Predicted effects of interface mutations in a nanobody against 7,8-dihydroneopterin aldolase

A single glutamate stands out in the site examined here: it lies in a proline-rich surface loop, where it offers a negative charge among mostly nonpolar neighbours. The loop belongs to 7,8-dihydroneopterin aldolase from Bacillaceae, an enzyme of folate biosynthesis, and the binder is a nanobody of 118 residues. Every structure and binding effect described here is computed; nothing has been measured.

Target sequence: MDKIHVKGMKFYGYHGLYPEENKLGQRYIVHLTIETDLSKAGKTDHMDNSIDYGRIYEVTKEIVEGRARKLVEALAEDIASQLFHAFPTINGINVEIEKPEAPIPGQFDAVGVEIYRENPL
Starting nanobody sequence: QVKLEESGGGLVQAGGSLRLSCAASGRKSRAYKNGWFRQTPGKERELVAAIFGNNGSTHYADSVKGRFTISRDNAKSTVYLQMNSLKPEDTAVYYCAASFYGIDPLYWGPGTQVTVSS

Here is the predicted structure of the unmutated complex.
Amino acid sequence: MDKIHVKGMKFYGYHGLYPEENKLGQRYIVHLTIETDLSKAGKTDHMDNSIDYGRIYEVTKEIVEGRARKLVEALAEDIASQLFHAFPTINGINVEIEKPEAPIPGQFDAVGVEIYRENPL
Amino acid sequence: QVKLEESGGGLVQAGGSLRLSCAASGRKSRAYKNGWFRQTPGKERELVAAIFGNNGSTHYADSVKGRFTISRDNAKSTVYLQMNSLKPEDTAVYYCAASFYGIDPLYWGPGTQVTVSS
Repeated sequence: MDKIHVKGMKFYGYHGLYPEENKLGQRYIVHLTIETDLSKAGKTDHMDNSIDYGRIYEVTKEIVEGRARKLVEALAEDIASQLFHAFPTINGINVEIEKPEAPIPGQFDAVGVEIYRENPL
Repeated sequence: QVKLEESGGGLVQAGGSLRLSCAASGRKSRAYKNGWFRQTPGKERELVAAIFGNNGSTHYADSVKGRFTISRDNAKSTVYLQMNSLKPEDTAVYYCAASFYGIDPLYWGPGTQVTVSS
């Protein structure tokens, strides 16, 4: 399956269960892999047959910078759901969310979640 | 018992500078996150700047980007807010906040008044 990648989208959000996460916030890094057929766009050289990276970014931004969720799992589900709604031709979406500043003692690059969802239709 | 104490507030003319300090005492471990908030009468506190102890990254409200700098001296358990190019709109009570691993709740200082005259 052909793929569109939107990697390393950086946002500041207030999601989480801990008060410091809700008040001080933290960075969220989102990586998307979108499964969709790119053959028509590639053969016709016409944007109407593809999906605009800018629109993908703005949908994702609205969710991550919108209302606070308690769990990053819920954030990831909402991103996938809204992208399917906005772009019905998507076959599947991989959503990875990283939290480099998660409130965990120790040294790490990030913690986070990764989910895959198929278009429910 | 953790205590946070702000200092360095006061009256300054527009275009001027102030440096706020927030000293932490009563606990030996360093905060993993620090922030500065400000509040005007009738409004909720808003985040101004944050600094993360684990990687040193910083975040600023759009209204202060390029003018304010948060920094941290771990040896002194002190967090600073350098405020440059001050505007009358920056007039507020400024509060420091700290979070420590394994400790709930978020800790707050009593606040310091900053007044920027035209």

The glutamate is Glu101, and its loop runs from Pro100 to Gly106. Beside it lie a helix carrying Pro19, Glu20, Glu21, Lys23 and Leu24, and strand residues Tyr12, Gln26 and Arg27. Nanobody residues are numbered sequentially along the chain, not by an antibody scheme. In the starting model, Phe52, Asn54, Asn55 and Ser57 of the binder's CDR2 gather around Glu101. Tyr32 (CDR1) and Tyr101 (CDR3) cover the prolines, while Lys33 (CDR1) and Leu106 (CDR3) rest on the helix. Each round below mutates the running best, which at first is this starting design.

The first round combines N54R + D104Y + P105L, and the binder is predicted to be tighter than the running best. In CDR2, Asn54 hydrogen-bonds to the backbone of target Pro100 and touches Glu101. Arg54 instead reaches the backbone of Ala102, Ile104 and Gly106 and lies against Phe108. In CDR3, Asp104 has no lasting contact, whereas Tyr104 meets target Tyr18; position 105 is idle before and after. Binder Asn55 loses its contacts with Glu101. A longer, hydrogen-bonding arginine plausibly suits the exposed loop backbone, but the three mutations are not separated. All three carry forward.

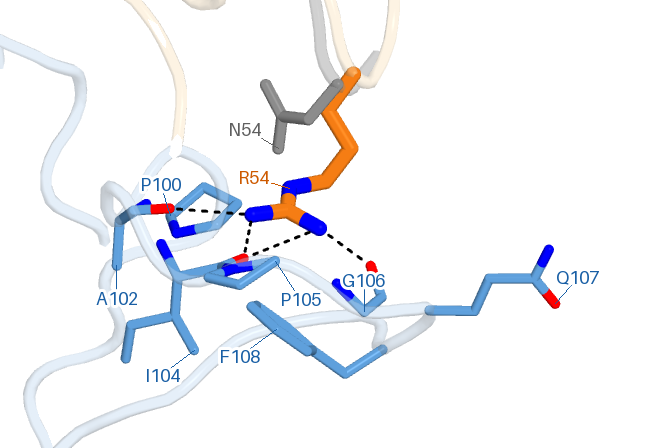
Close-up of N54R with target residues including Ala102, Ile104, Gly106 and Phe108; the old side chain is gray, the new one orange and the target blue. Only one of the repeated predictions is pictured each time, with dashes for its possible hydrogen bonds; the text counts only contacts that most of the models share.

The next round tests Y32P + F52Y + L106F, and predicted affinity goes down. Tyr32 in CDR1 had been hydrogen-bonding to the backbone of Glu101 and Ala102 and packing on Ala102 and Pro103; Pro32 holds nothing steadily. In CDR2, Tyr52 keeps Glu101 but loses the contacts of Phe52 with Tyr12 and Gln26. In CDR3, Phe106 still covers Lys23 and Leu24 and adds Glu20. The loss of tyrosine's ring and hydroxyl at position 32 is a likely contributor, though the round cannot isolate it. The running best stays unchanged.

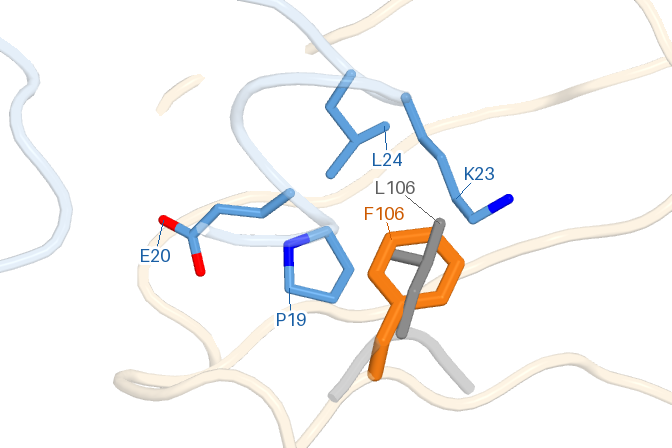
Close-up of L106F with target residues Pro19, Glu20, Lys23 and Leu24.

K33N + F52W + R54Y is worth a look because it is predicted to impair binding to the target. Lys33, in CDR1, had formed a salt bridge with Glu20, touched Leu24 and hydrogen-bonded to the backbone of Gly25; Asn33 keeps only a hydrogen bond to Glu20. Trp52 in CDR2 retains the contacts of Phe52 with Tyr12, Gln26 and Glu101. Tyr54, also in CDR2, has no steady contact in place of arginine's hydrogen bonds to the loop. Both lost positive charges may matter, but their shares are unknown. None of these mutations is kept.

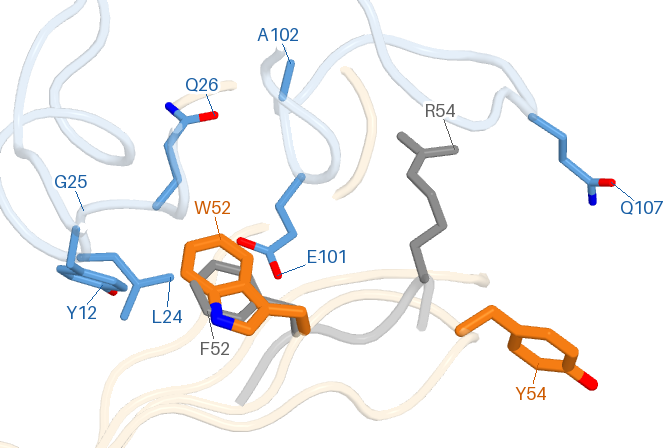
Close-up of F52W and R54Y with target residues including Tyr12, Gln26, Glu101 and Ala102.

For Y32W + K33T + S99G, the modelled effect on target engagement is comparable to the running best. In CDR1, Trp32 spans Glu20, Glu21 and Leu24 on the helix and Glu101, Ala102 and Pro103 on the loop, with a hydrogen bond to the Glu101 backbone. Thr33 keeps only Leu24, giving up the salt bridge of Lys33 with Glu20. In CDR3, Ser99 rests on Glu20, while Gly99 makes just marginal contact there. A broad aromatic gain may be offset by the lost lysine charge, though the combined result cannot prove it. The running best does not change.

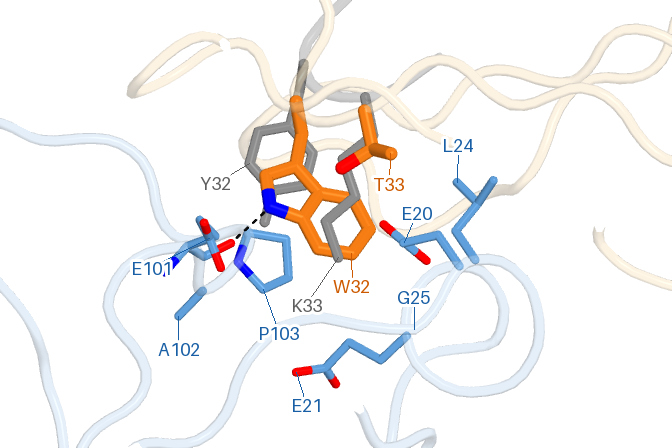
Close-up of Y32W and K33T with target residues including Glu20, Leu24, Glu101 and Pro103.

Y32W is then tried alone, and the binder is predicted to be tighter than the running best. The contacts do not explain this: Tyr32 had engaged the backbone of Glu101 and Ala102 and packed on Pro103, yet Trp32 shows no steady contact in this model. Around it, Lys33 gains a hydrogen bond to the Glu101 backbone, and binder Ser99 and Tyr101 form hydrogen bonds with Glu20 and Glu101. Meanwhile, Ser57 loses its hydrogen bond to Glu101. Trp32 carries forward.

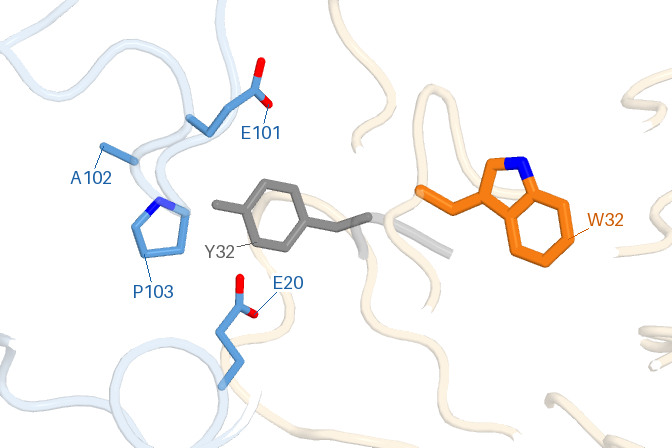
Close-up of Y32W with target residues Glu20, Glu101, Ala102 and Pro103.

The following round makes one CDR3 mutation, L106I, and predicted affinity goes up. Leu106 packs on Glu20 and Lys23 of the helix; Ile106 keeps both and adds Pro19. Trp32 now also lies across Glu20, Glu21 and Leu24, while Lys33 gives up its salt bridge with Glu20. One reasonable inference is that a branched, nonpolar side chain suits this patch, which includes a proline and the carbon chain of a lysine. Ile106 joins the running best.

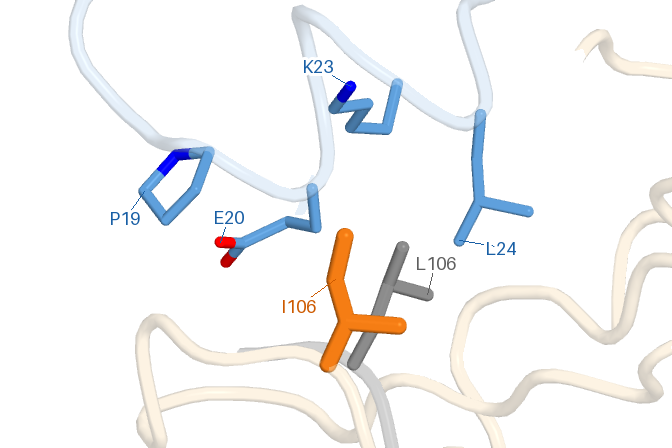
Close-up of L106I with target residues Pro19, Glu20, Lys23 and Leu24.

K33V, in CDR1, is worth a look because it is predicted to impair binding to the target. In the running best, Lys33 hydrogen-bonds to Tyr12 and to the backbone of Gly25, forms a salt bridge with Glu101 and packs on Leu24. Val33 retains only the Leu24 contact. Valine is nonpolar and uncharged, so it cannot replace the polar links, a plausible reason for the decline. Lys33 stays.

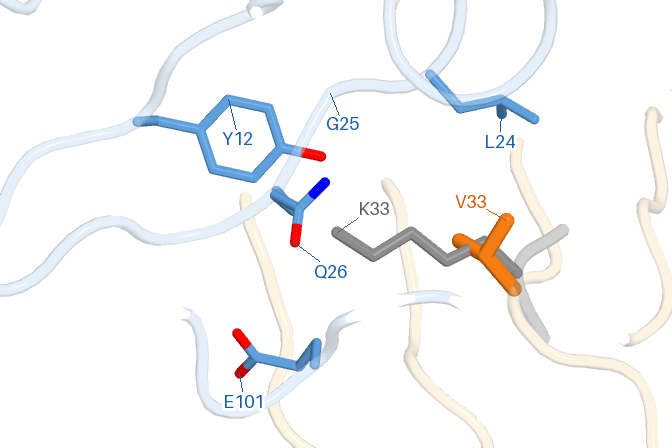
Close-up of K33V with target residues including Tyr12, Leu24, Gly25 and Glu101.

For N55R in CDR2, the modelled effect on target engagement is a large reduction relative to the running best. Asn55 has no steady target contact at this stage, whereas Arg55 brings its positive charge close to target Arg27. Trp32 also leaves the helix residues Glu20, Glu21 and Leu24, although Lys33 regains a salt bridge with Glu20. Repulsion between like charges is a plausible part of the penalty. Asn55 is retained.

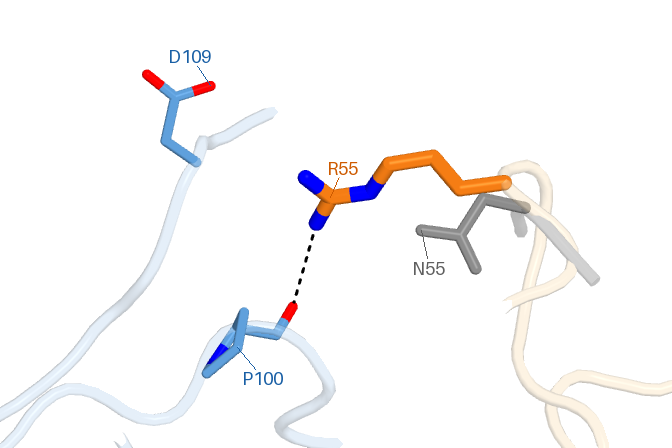
Close-up of N55R with target residues Pro100 and Asp109.

R30I + N55R + F100Y follows, and the binder is predicted to be far looser than the running best. Arg30 in CDR1 and Phe100 in CDR3 have no steady contacts, and neither do Ile30 and Tyr100. Arg55 only grazes Pro100, Phe108 and Asp109. Elsewhere, Lys33 loses its salt bridge with Glu101, and the backbone of binder Thr58 loses its hydrogen bond to Arg27. An added positive charge near Arg27 may again be unfavorable, but the contacts do not divide the blame. The running best stands.

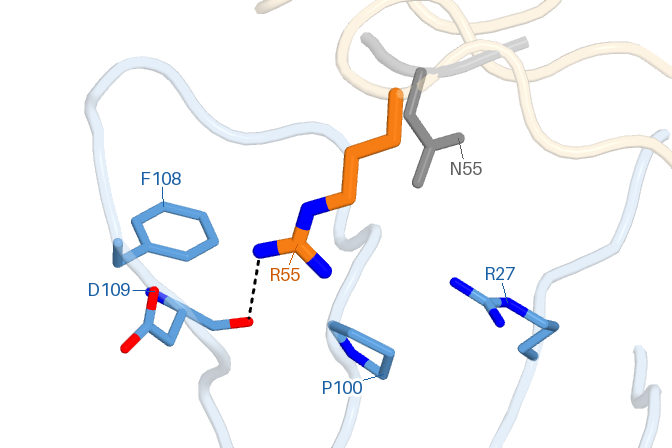
Close-up of N55R, from the combination with R30I and F100Y, with target residues Arg27, Pro100, Phe108 and Asp109.

With S99A in CDR3, predicted affinity stays flat. Ser99 packs on Glu20 of the helix, and Ala99 does the same. The two side chains are similarly small, so the hydroxyl appears to add little here. Serine remains in the running best.

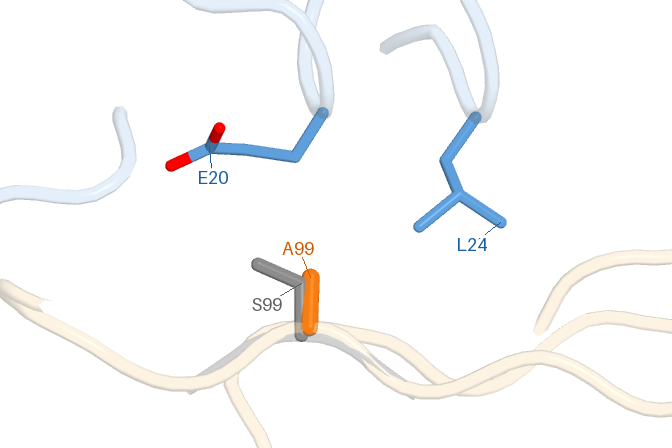
Close-up of S99A with target residues Glu20 and Leu24.

A31P, in CDR1, is worth a look because it is predicted not to move binding to the target. Neither Ala31 nor Pro31 has a steady contact, even though the neighbouring Trp32 does. A side chain that stays clear of the target offers little to gain or lose, which fits the result. Ala31 is kept.

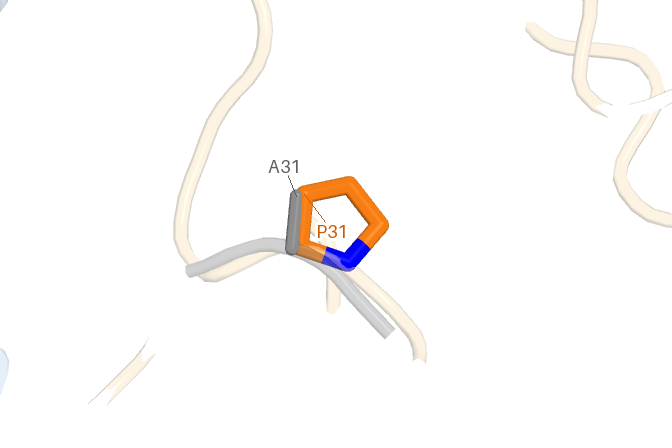
Close-up of A31P, where no target residue is close enough to be drawn.

For G53A + S57T + S99A, the modelled effect on target engagement is comparable to the running best. In CDR2, position 53 makes no steady contact with either residue, while Thr57 packs on Arg27 where Ser57 only grazes Arg27 and Glu101. In CDR3, Ala99 again rests on Glu20 as serine does. These are small changes in side-chain size, and the extra Arg27 contact brings no visible benefit. The running best is unchanged.

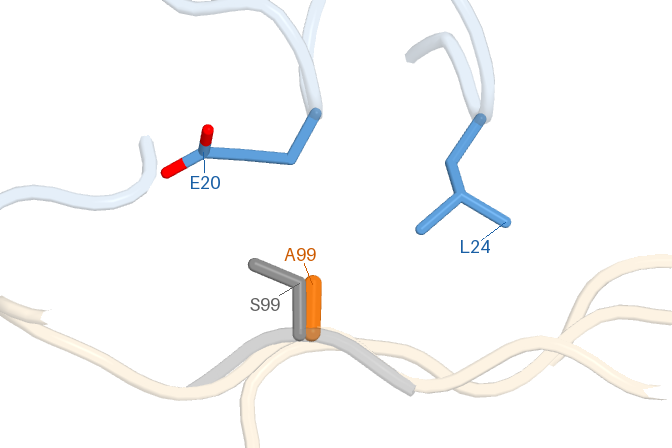
Close-up of S99A, from the combination with G53A and S57T, with target residues Glu20 and Leu24.

K28T + R30I + N55R is the next combination, and the binder is predicted to be far looser than the running best. The CDR1 positions 28 and 30 touch nothing steadily before or after. In CDR2, Arg55 now hydrogen-bonds to the backbone of Pro100 and Asp109, contacts that Asn55 lacks. The salt bridge of Lys33 with Glu101 disappears. New hydrogen bonds evidently do not rescue the prediction, and the contacts alone do not account for so large a drop. None of the three is adopted.

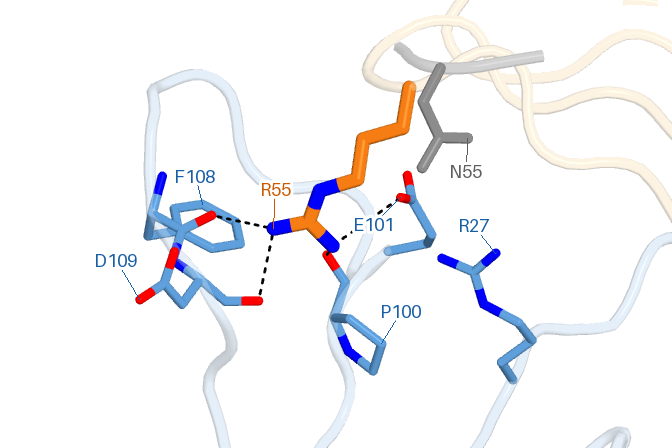
Close-up of N55R, from the combination with K28T and R30I, with target residues including Arg27, Pro100, Phe108 and Asp109.

The next round joins R54K + S99K + Y101W, and predicted affinity goes down sharply. In the running best, Arg54 of CDR2 hydrogen-bonds to the Phe108 backbone, Ser99 of CDR3 rests on Glu20, and Tyr101 of CDR3 covers Pro103, Ile104 and Pro105. The model does not place Lys54, Lys99 or Trp101 reliably, so their contacts cannot be read. Three established contact points change at once, and no single cause can be assigned. All three mutations are dropped.

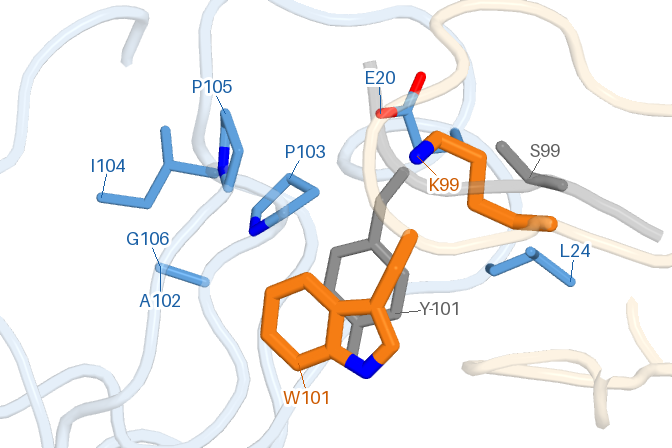
Close-up of Y101W and S99K with target residues including Glu20, Pro103, Ile104 and Pro105.

W32M, in CDR1, is worth a look because it is predicted to impair binding to the target. Trp32 packs on Glu20, Glu21, Leu24, Gln26 and Pro103 and hydrogen-bonds to the Glu101 backbone; Met32 keeps only Glu20 and Pro103. Lys33 also loses its links to Tyr12 and Glu101. Methionine is nonpolar but lacks tryptophan's broad aromatic surface and its hydrogen-bonding group, a likely reason for the loss. Trp32 stays.

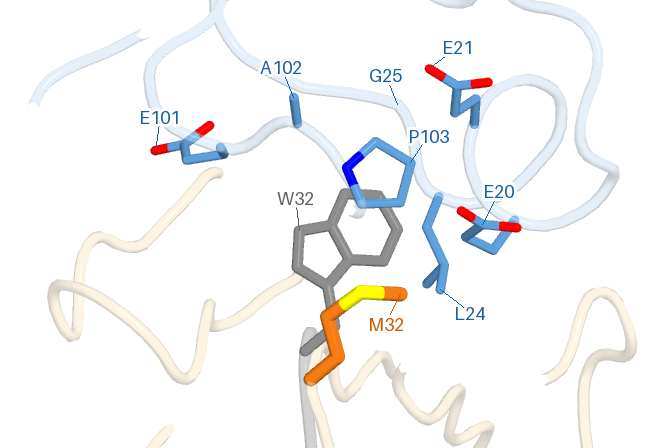
Close-up of W32M with target residues including Glu20, Glu21, Leu24 and Pro103.

For N34K, in CDR1, the modelled effect on target engagement is comparable to the running best. Asn34 has only marginal contact with Leu24, and so does Lys34. The added charge finds no partner on the target, which is consistent with the flat prediction. Asparagine is retained.

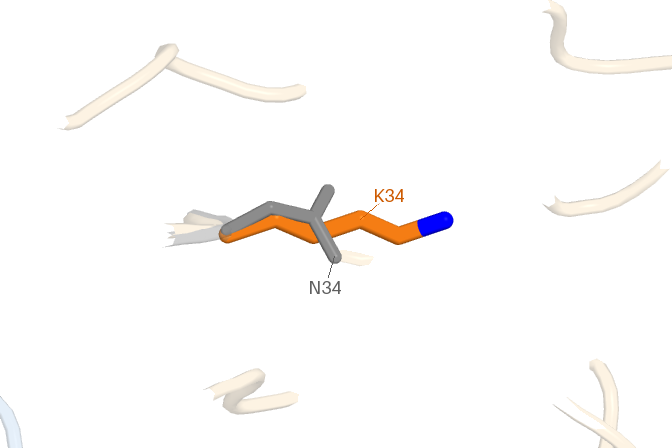
Close-up of N34K, where no target residue is close enough to be drawn.

S99N returns to CDR3, and the binder is predicted to be far looser than the running best. Asn99 still packs on Glu20, as Ser99 does, so the direct contact does not explain the drop. The visible change is next door, where Trp32 comes off Glu20, Glu21 and Leu24. Asparagine is larger than serine, and its bulk may disturb this packing. Ser99 stays.

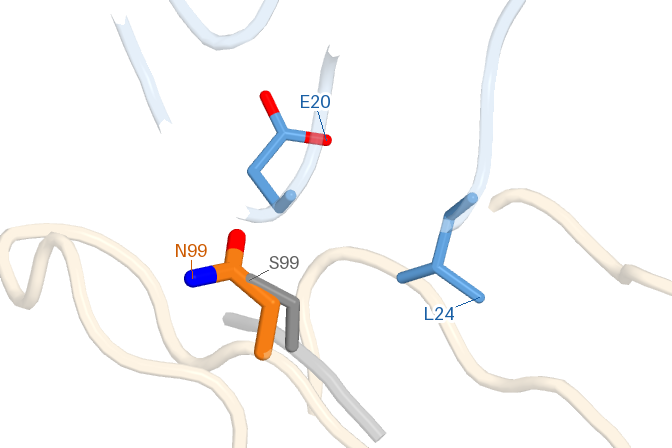
Close-up of S99N with target residues Glu20 and Leu24.

Y101R + Y104F + I106T changes three CDR3 positions, and predicted affinity goes down sharply. Tyr101 covers Pro103, Ile104 and Pro105; Arg101 keeps the latter two and hydrogen-bonds to the Gly106 backbone. Phe104 retains Tyr18 and gains Pro103, Ile104 and a backbone hydrogen bond with Glu20. Thr106 only grazes the helix that Ile106 packs on, and Trp32 leaves it too. Threonine's smaller nonpolar surface may contribute, but the combination hides the individual effects. The running best is unchanged.

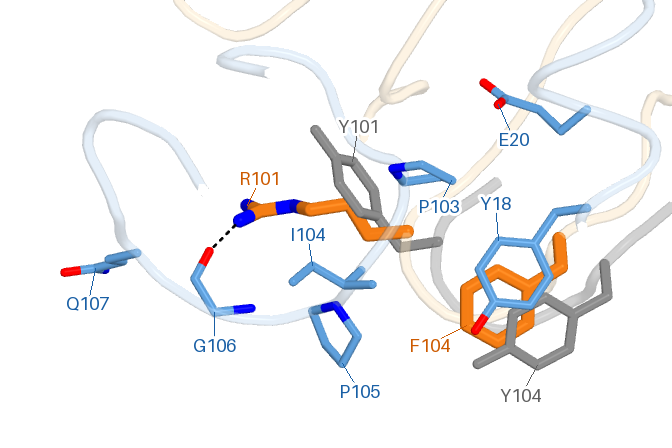
Close-up of Y101R and Y104F with target residues including Tyr18, Glu20, Pro103 and Ile104.

The overall best is therefore the design reached with L106I. It carries Y32W + N54R + D104Y + P105L + L106I relative to the start and is predicted to bind far better than the starting nanobody.

Final nanobody sequence: QVKLEESGGGLVQAGGSLRLSCAASGRKSRAWKNGWFRQTPGKERELVAAIFGRNGSTHYADSVKGRFTISRDNAKSTVYLQMNSLKPEDTAVYYCAASFYGIYLIYWGPGTQVTVSS

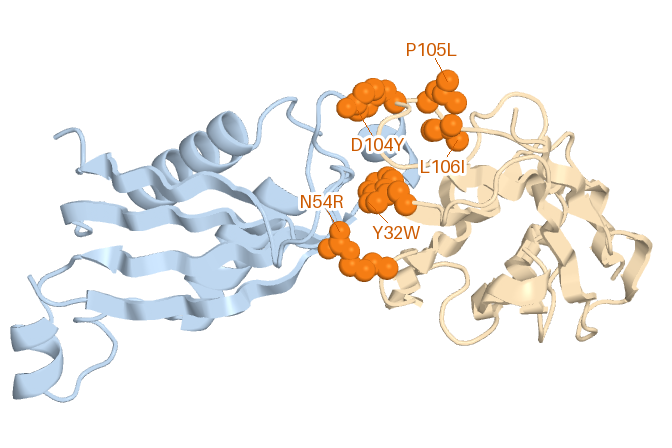
The whole final complex, with the target pale blue, the binder pale orange and the side chains that differ from the start shown as orange spheres.

The predictions favor a binder that bridges the helix and the proline-rich loop. Position 32 favors tryptophan over tyrosine or methionine, the clearest case for a broad aromatic side chain, though its contacts vary between models. Position 33 favors lysine, which can pair with Glu20 or Glu101; valine alone is worse, and asparagine appears only in a losing combination. Position 106 favors isoleucine over leucine, while phenylalanine and threonine are tested only alongside other changes.

At position 99, the predictions favor a small side chain: alanine matches serine, but asparagine is much worse. Arginine at 54, tyrosine at 101 and 104, and phenylalanine at 52 all make useful-looking contacts, but their alternatives appear only in combinations, so support for them is weaker. The clearest thing to avoid is arginine at 55, near Arg27, which is far worse alone and in both combinations containing it. Positions 31 and 34 tolerate the changes tried and offer little leverage.